# Redesigning a nanobody against a diatom HPt domain protein

The starting design was a nanobody that lay across two parts of its target, an HPt domain-containing protein from diatoms (Bacillariophyta). Its CDR3 paired backbone to backbone with the target's N-terminal strand, while framework, CDR1 and CDR2 residues covered the C-terminal helix and tail. All structures and binding outcomes here were computed rather than measured.

Target: MSTQVIDWDEAMQQCGEDEEFLRELLGDLRDETNTQMAKMEEVIRNPTGSPFVELHRAAHVIKGAASNLMCSQLRDTALALESAATSAANAPDGATNPAVIDTVKAKFEELKNAVCLYNAHLTSLNV

Starting nanobody: QVQLVESGGGSVQPGGSLRLSCVVSGYTDSIRFIGWFRQVPGKGLEWVSGIKRKSGTTYYADSVKGRFTISQDNAKNTVYLQMNSLKPEDTAMYYCAALVYDPVLRGFYFYWGKGTQVTVSS

The predicted pose of the binder on its target:
């Protein structure tokens, strides 16, 4: 069993083979991702206003940044949460439907797993 | 192919200790980092500790600092996690995972063991 964290060769190619620049961008992605994860944790803990819209927005930010750096697990799990949050926002009883809420929470947990592995990888890089 | 086998899990009372082992086989020279992760059913993964293979530098999550110690014995291709002062919230399936650059797949990958259960209860 294996889990890809980053397509390193493609990310390096996109950064002009400048590893120090790529390492800086990976740290920026970590910082942005952690910021968005904290926002999403708070939305889940204390839902106010339009919580599914808020989750969609946060997941969208992570998806875009991860796509730019060839971090496919982070991108794909963020996309899945973004999609689930959009569907929940459009559902007539989404805010009170346990099945809809559970689906969104499950996708959030999958994203948390991807963030966990990404952060562990950056630790191994001294970023 | 890198393969990892965890052992040393079990049941223990709060305050007790356990030592987990992760035996690594395959091409160990390709491994950059070995980490311990844990998972409670129905929740996400939590990174616990890691060690760089070449330098031996160790890293710990805040939740385990001062209680857990990661180490390696290269002669045995084994990584250990000494867990002291165990708490009920340490109850989880513990996985070791190796971070490898794979030149065929052209990326960084974690390779996983099957896990070993740790249960801390009265």
């Amino acid at each position: 069993m294996s889990t890809q964290v980053i397509d390193w060769d493609e990310a390096m190619q996109q950064c002009g083979e400048d590893e120090e620049f790529l390492r800086e961008l990976l740290g920026d992605l970590r910082d942005e991702t952690n910021t968005q994860m904290a926002k999403m944790e708070e939305v889940i803990r204390n839902p106010t206003g339009s919580p599914f819209v808020e989750l969609h927005r946060a997941a969208h930010v992570i998806k875009g940044a991860a796509s730019n750096l060839m971090c496919s697990q982070l991108r794909d799990t963020a996309l899945a949460l973004e999609s689930a949050a959009t569907s929940a926002a459009n559902a007539p009883d989404g805010a009170t439907n346990p099945a809809v809420i559970d689906t969104v929470k499950a996708k959030f947990e999958e994203l948390k797993n991807a963030v966990c592995l990404y952060n562990a990888h950056l630790t191994s890089l001294n970023v | 192919q890198v393969q990892l086998v965890e052992s040393g899990g079990g049941s223990v009372q709060p305050g007790g200790s356990l030592r987990l082992s992760c035996v690594v086989s395959g091409y160990t020279d390709s491994i950059r980092f070995i980490g311990w992760f844990r998972q409670v059913p129905g929740k996400g993964l939590e990174w616990v500790s890691g060690i760089k293979r070449k330098s031996g530098t160790t890293y710990y999550a805040d939740s385990v600092k001062g209680r857990f110690t990661i180490s390696q014995d290269n002669a045995k291709n084994t990584v250990y996690l000494q867990m002291n002062s165990l708490k009920p919230e340490d109850t989880a399936m513990y996985y070791c995972a190796a971070l490898v650059y794979d030149p065929v797949l052209r990326g960084f990958y974690f390779y996983w063991g099957k896990g070993t259960q740790v249960t801390v209860s009265s």

Numbering is sequential along each chain, without an antibody scheme. In CDR3, Arg106, Phe108 and Phe110 made the backbone pairing, and the two rings also reached the target's helix, at His121 and Leu117 respectively. Framework Phe37 and Trp47 rested on that helix too. Each trial mutated the best design so far, initially this one.

## Trial 1

Our model estimated that leucine in place of Phe33, glutamine in place of Leu99 and histidine in place of Tyr109 greatly diminished binding. The original residues had covered target Thr123 and Ser124, His121, and Thr3 and Gln4, respectively. Smaller or more polar replacements probably weakened that packing, but no reliable complex emerged to show it.

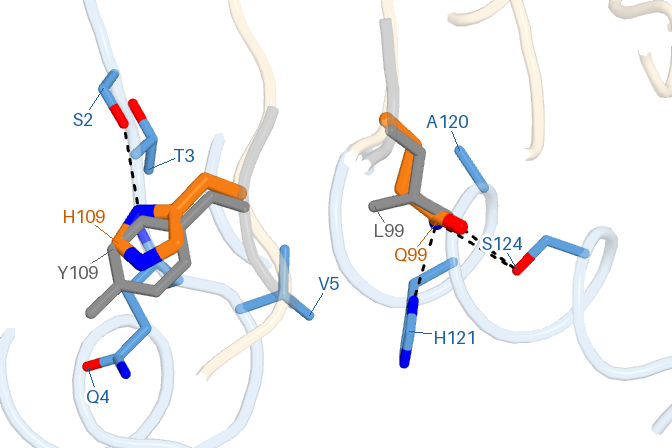
His109 and Gln99 near target Thr3, Gln4 and His121, with old side chains gray, new ones orange and target residues blue. In every panel, a dashed line is a polar contact in that particular model; a bond that most other predictions lack is treated as absent in the text.

## Trial 2

Lysine in place of Arg106, with tyrosine in place of Gly107, was a large predicted loss for binding. Arg106 had formed a salt bridge with target Asp9, and Gly107 had grazed target Ile6, Asp7 and Trp8. The variant could not be placed confidently. Since lysine preserved the charge, I suspected crowding by the new ring.

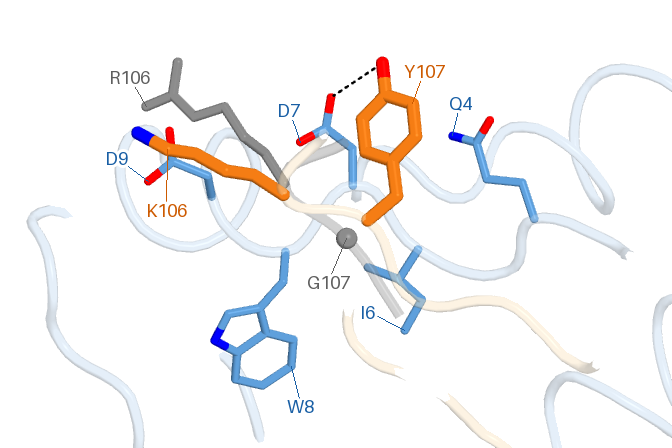
Lys106 and Tyr107 beside target Ile6, Asp7, Trp8 and Asp9.

## Trial 3

With tryptophan in place of Tyr59 and tyrosine in place of Arg106, predicted affinity fell below that of the best design so far. In CDR2, Trp59 still covered target Thr123 but lacked the hydrogen bond to Asn126. Tyr106 only brushed the target, giving up the Asp9 salt bridge and the backbone pairing with Trp8.

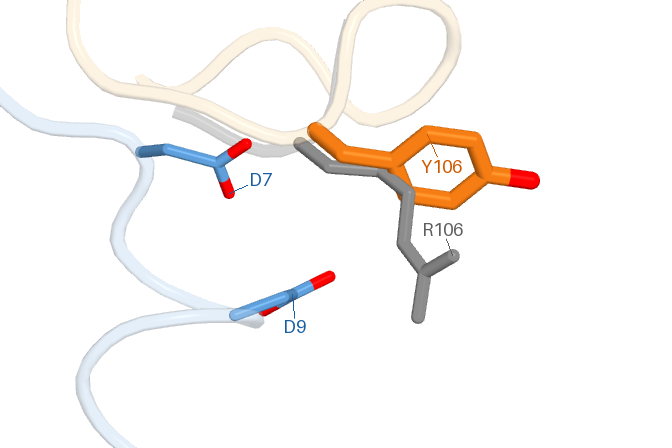
Tyr106 near target Asp7 and Asp9.

## Trial 4

Given glutamate in place of Lys52, serine in place of Tyr101 and leucine in place of Phe110, modelled recognition deteriorated sharply. Lys52 had hydrogen-bonded to target Ser124 and Asn126, Tyr101 had engaged target Trp8 and Asp9, and Phe110 had bridged target Val5 and Leu117. With no dependable pose, the charge reversal and the missing rings were all suspects.

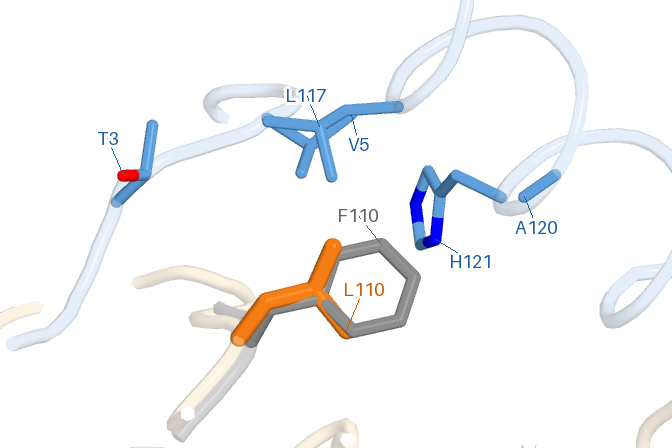
Leu110 among target Val5, Leu117 and His121.

## Trial 5

The model estimated that glutamate in place of Arg32, asparagine in place of Leu105 and tyrosine in place of Phe110 boosted binding. Tyr110 kept the packing on target Val5 and Leu117, and added hydrogen bonds to the helix backbone at Leu117 and His121. Its hydroxyl seemed the likeliest contributor, as Glu32 made no steady contact and Asn105 only skimmed target Gln4. Although Lys52 and Trp112 lost hydrogen bonds, all three mutations were carried forward.

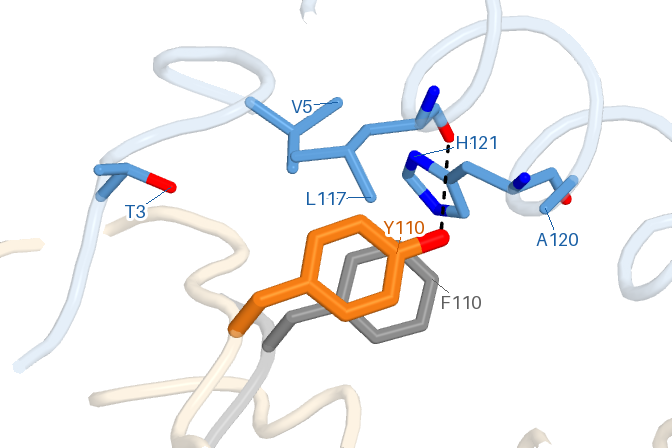
Tyr110 between target Val5, Leu117 and His121.

## Trial 6

Threonine in place of Val100, aspartate in place of Tyr109 and phenylalanine in place of Tyr111 together were a predicted gain. Asp109 hydrogen-bonded to the backbone of target Gln4, and Arg106 gained backbone pairing with target Asp9. Yet Thr100 made no steady contact and Phe111 let go of target Ser2, so the contacts explained the gain only partly. This became the best design so far.

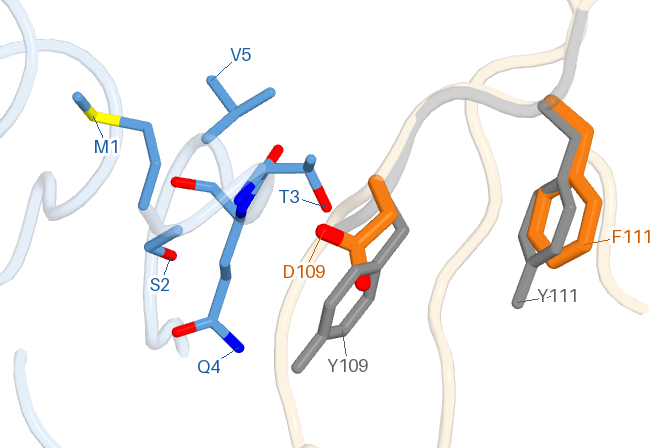
Asp109 and Phe111 alongside target Ser2, Thr3 and Gln4.

## Trial 7

After leucine in place of Phe33, phenylalanine in place of Leu99 and methionine in place of Arg106, expected affinity dropped steeply, and no convincing complex formed. The old residues had touched target Ser124, His121 and Asp9, respectively. Methionine removed a positive charge beside an acidic patch, and phenylalanine may have crowded the histidine.

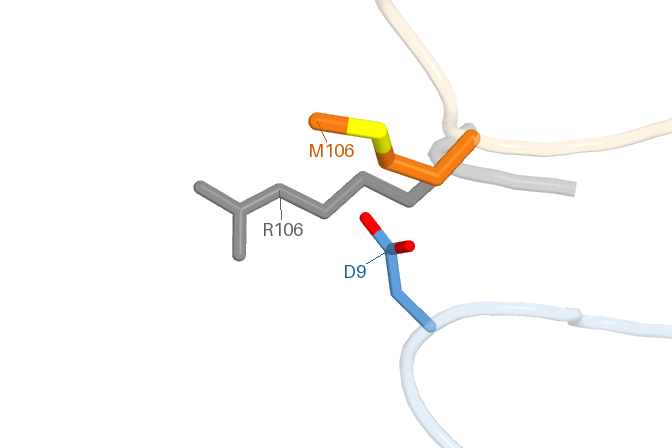
Met106 near target Asp9.

## Trial 8

With valine in place of Phe33, phenylalanine in place of Tyr59 and serine in place of Leu99, predicted recognition deteriorated badly. Val33 still touched target Ser124, but Phe59 could not hydrogen-bond to target Asn126, and Ser99 hardly reached target His121. Tyr110, though unchanged, lost its bonds to the helix backbone, suggesting that it relied on the surrounding packing.

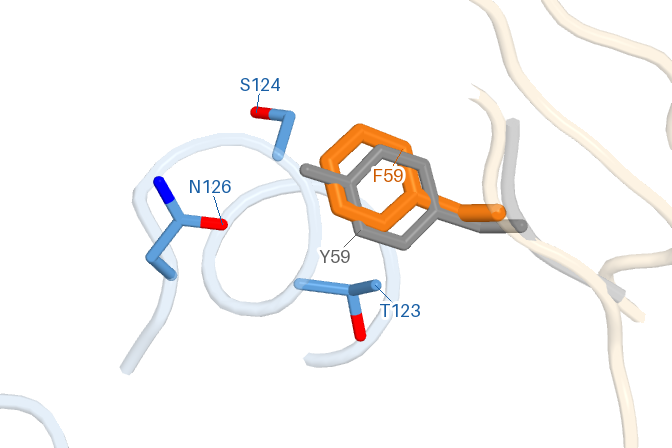
Phe59 beside target Thr123, Ser124 and Asn126.

## Trial 9

Our model estimated that glycine in place of Asn105, lysine in place of Arg106 and phenylalanine in place of Tyr110 diminished binding. Gly105 and Lys106 preserved their predecessors' contacts with target Gln4, Trp8 and Asp9. Phe110 still packed on target Val5 and Leu117 but could not hydrogen-bond to the helix, which again pointed to the hydroxyl without isolating it.

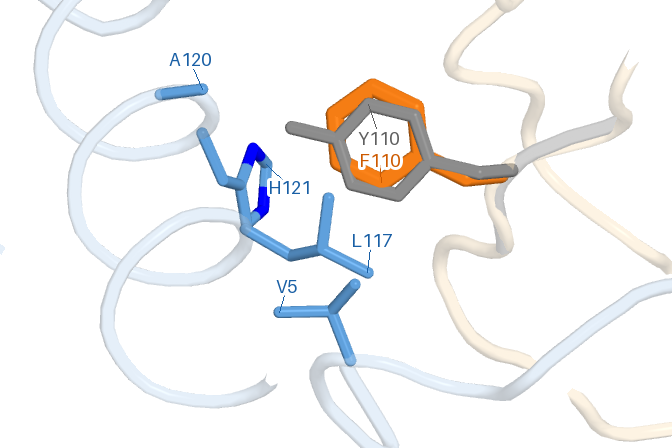
Phe110 against target Val5 and Leu117, near His121.

## Trial 10

Lysine in place of Tyr101, alanine in place of Asp109 and aspartate in place of Tyr110 amounted to a heavy computed loss, with no trustworthy pose. The mutations removed side chains that had hydrogen-bonded to target Asp9, Gln4 and the helix. Aspartate between target Val5 and Leu117 looked especially costly, since burying a charge means stripping away its water.

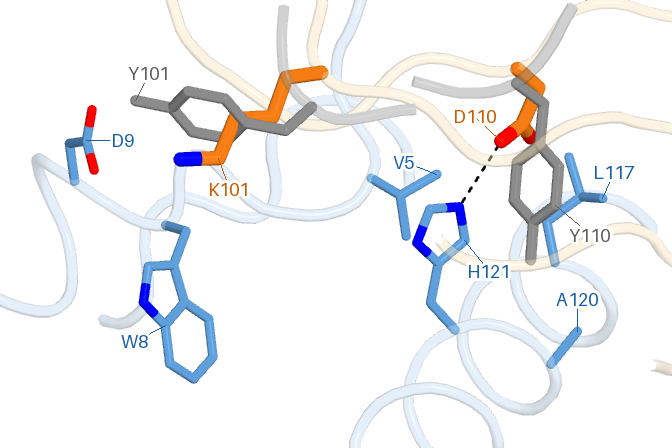
Asp110 and Lys101 with target Val5, Trp8, Asp9 and Leu117.

## Trial 11

After glutamate in place of Arg106, alanine in place of Gly107 and valine in place of Tyr110, predicted affinity lay far below that of the best design so far. No pose was reliable. Glutamate plausibly repelled target Asp7 and Asp9, alanine added bulk beside the strand, and valine was probably too short to span target Val5 and Leu117.

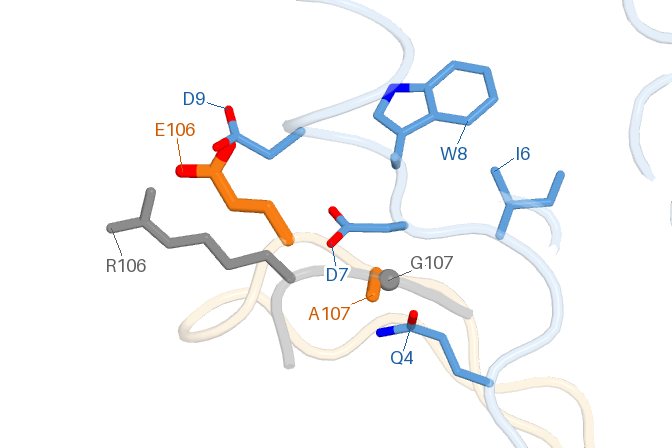
Glu106 and Ala107 by target Ile6, Asp7, Trp8 and Asp9.

## Trial 12

Given leucine in place of Tyr101, arginine in place of Asn105 and leucine in place of Phe108, modelled recognition deteriorated severely. Leu101 could not replace the hydrogen bond to target Asp9. Asn105 had bonded to target Gln4 through its backbone, and Phe108 had rested on target Trp8 and His121. Without a credible complex, the cause stayed unresolved.

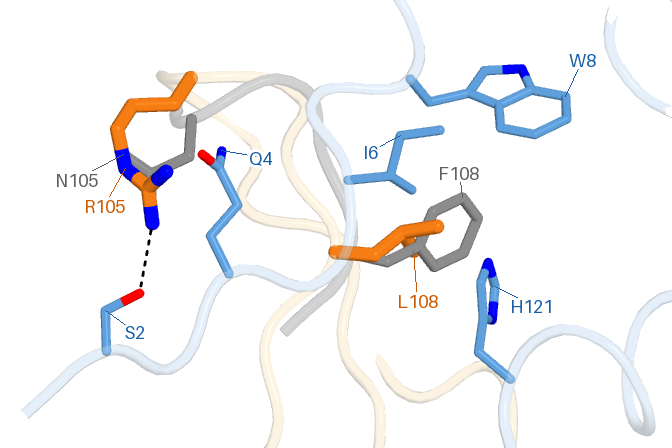
Leu108 and Arg105 near target Gln4, Trp8 and His121.

## Trial 13

The model estimated that tryptophan in place of Tyr59, leucine in place of Tyr101 and phenylalanine in place of Tyr110 greatly diminished binding, and it found no settled pose. Each mutation removed a hydroxyl from a tyrosine that had hydrogen-bonded to the target: to Asn126, Asp9 and the helix backbone, respectively. Hydrophobic bulk alone apparently could not compensate.

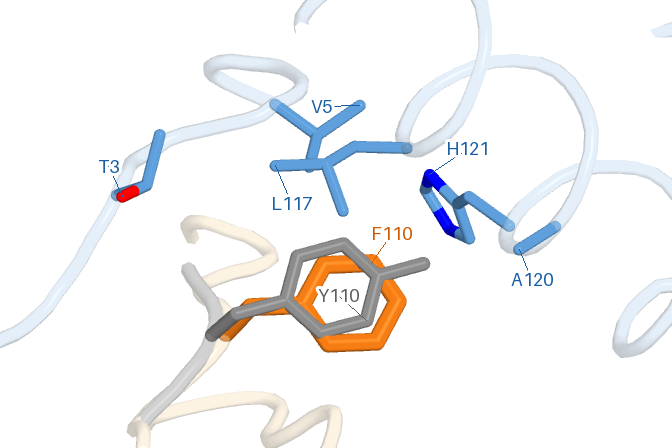
Phe110 with target Val5, Leu117 and His121.

## Trial 14

Threonine in place of Phe108, with tyrosine in place of Asp109, was a predicted gain for binding. Thr108 retained the strand pairing and traded ring packing on target Trp8 for hydrogen bonds to target His121 and the backbone of Ile6. Threonine's branched side chain also suits strands. The restored Tyr109 spread over target Ser2, Thr3 and Gln4, while Tyr101 regained its contact with target Trp8. Both mutations were kept, their separate contributions unknown.

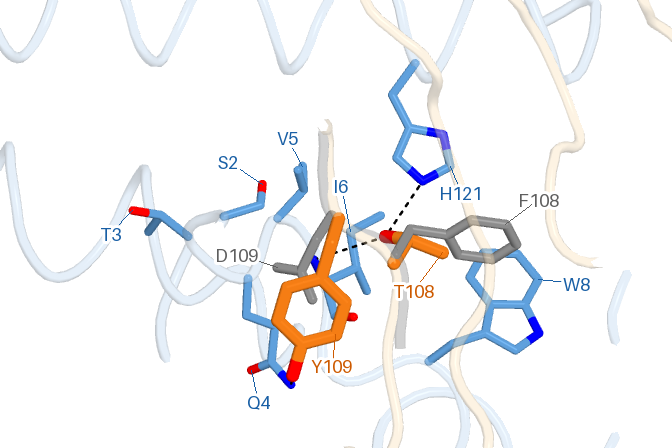
Thr108 and Tyr109 along target Ser2 to Ile6, with Trp8 and His121.

## Trial 15

After leucine in place of Thr108, phenylalanine in place of Tyr110 and tyrosine in place of Phe111, computed affinity fell far short of the best design so far. Leu108 packed on target Ile6, Trp8 and His121, and Tyr111 on target Ser2. However, the side-chain hydrogen bonds at 108 and 110 vanished, as did Arg106's pairing with target Trp8. Gains at framework Gly44 and Trp112 evidently did not offset this.

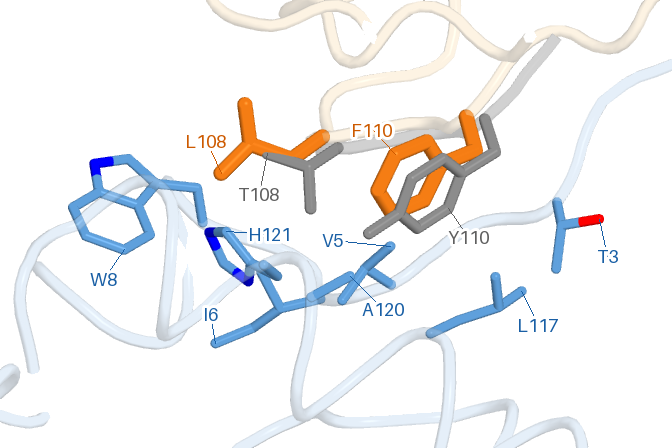
Leu108 and Phe110 among target Val5, Ile6, Trp8, Leu117 and His121.

## Trial 16

With tyrosine in place of Phe33, tyrosine in place of Arg106 and asparagine in place of Thr108, predicted recognition deteriorated markedly. Tyr33 simply maintained the contact with target Ser124. Tyr106 lost the pairing with target Trp8 and arginine's salt bridge, by then to Glu10. Asn108 stayed on the strand without reproducing threonine's side-chain hydrogen bonds, so polarity alone seemed insufficient.

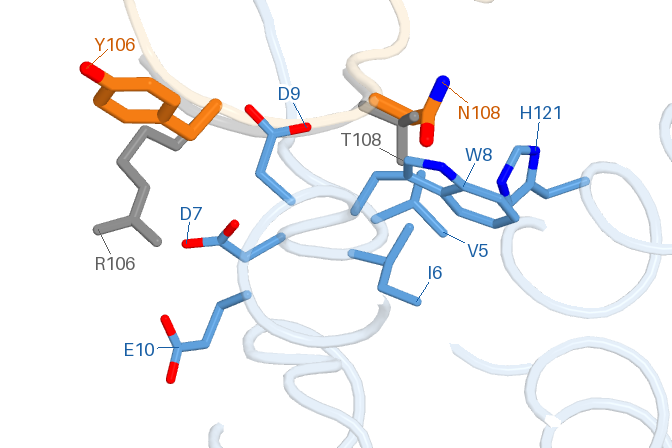
Asn108 and Tyr106 near target Ile6, Trp8, Asp9, Glu10 and His121.

## Trial 17

Our model estimated that valine in place of Tyr109 and lysine in place of Tyr110 strongly diminished binding, leaving the pose uncertain. These rings had covered target Ser2 through Val5 and tied that segment to the helix. Valine offered less surface and no hydroxyl, and lysine presumably fitted poorly between hydrophobic target Val5 and Leu117.

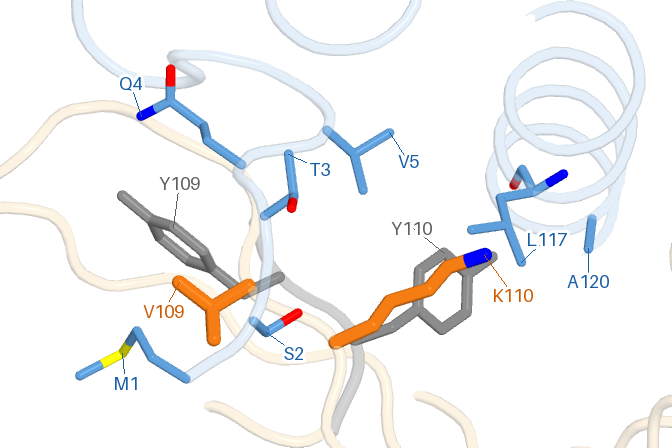
Lys110 and Val109, laid onto the earlier design's pose, near target Ser2 to Val5 and Leu117.

## Trial 18

Leucine in place of Phe33, leucine in place of Tyr59 and tyrosine in place of Phe111 were together a large predicted loss, with no dependable complex. Phe111 had scarcely met target Ser2. The leucines therefore seemed likelier causes, replacing rings on target Ser124 and Thr123 and removing the hydrogen bond to Asn126.

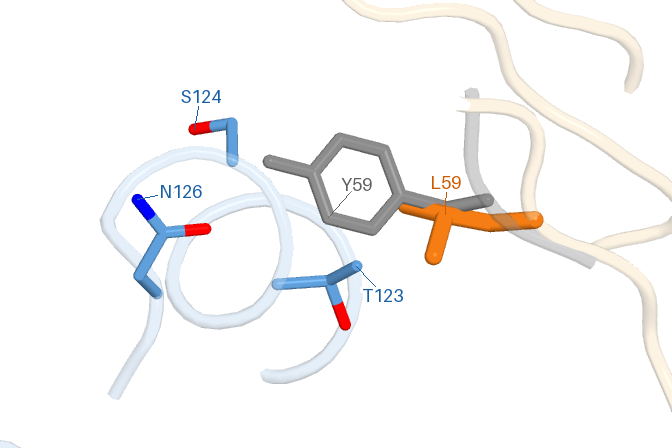
Leu59 near target Thr123, Ser124 and Asn126.

## What the predictions favor

The best design overall came from trial 14. It had a confidently modelled interface and far better predicted binding than the start, from which it differed by Glu32, Thr100, Asn105, Thr108, Tyr110 and Phe111.

Final nanobody: QVQLVESGGGSVQPGGSLRLSCVVSGYTDSIEFIGWFRQVPGKGLEWVSGIKRKSGTTYYADSVKGRFTISQDNAKNTVYLQMNSLKPEDTAMYYCAALTYDPVNRGTYYFWGKGTQVTVSS

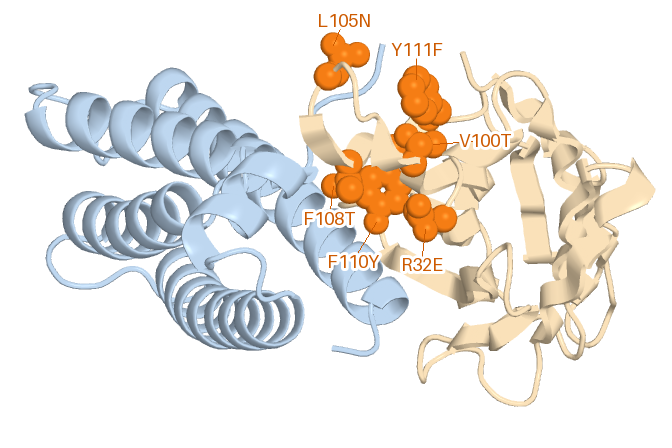
The final complex, with the target pale blue, the nanobody pale orange and side chains that differ from the start as orange spheres.

The predictions favor a CDR3 that pairs with the target's N-terminal strand and also hydrogen-bonds to its helix. In the binder, that meant threonine at 108, linking target Ile6 and His121, and tyrosine at 110, packing between target Val5 and Leu117 with its hydroxyl on the helix backbone. Arginine at 106 suited the acidic patch at target Asp9 and Glu10, with Tyr101 alongside. Position 109 was more permissive, with aspartate and tyrosine each appearing in an improved design.

Along the target's helix and tail, the predictions favor retaining the binder's hydrophobic Phe33, Phe37, Trp47 and Leu99, with Lys52 and Tyr59 supplying hydrogen bonds. They argue against charged or small residues at 110, losing the positive charge at 106, enlarging Gly107, or removing hydroxyls at 59, 101, 108 and 110. Because mutations always came in groups, each of these preferences remains an inference.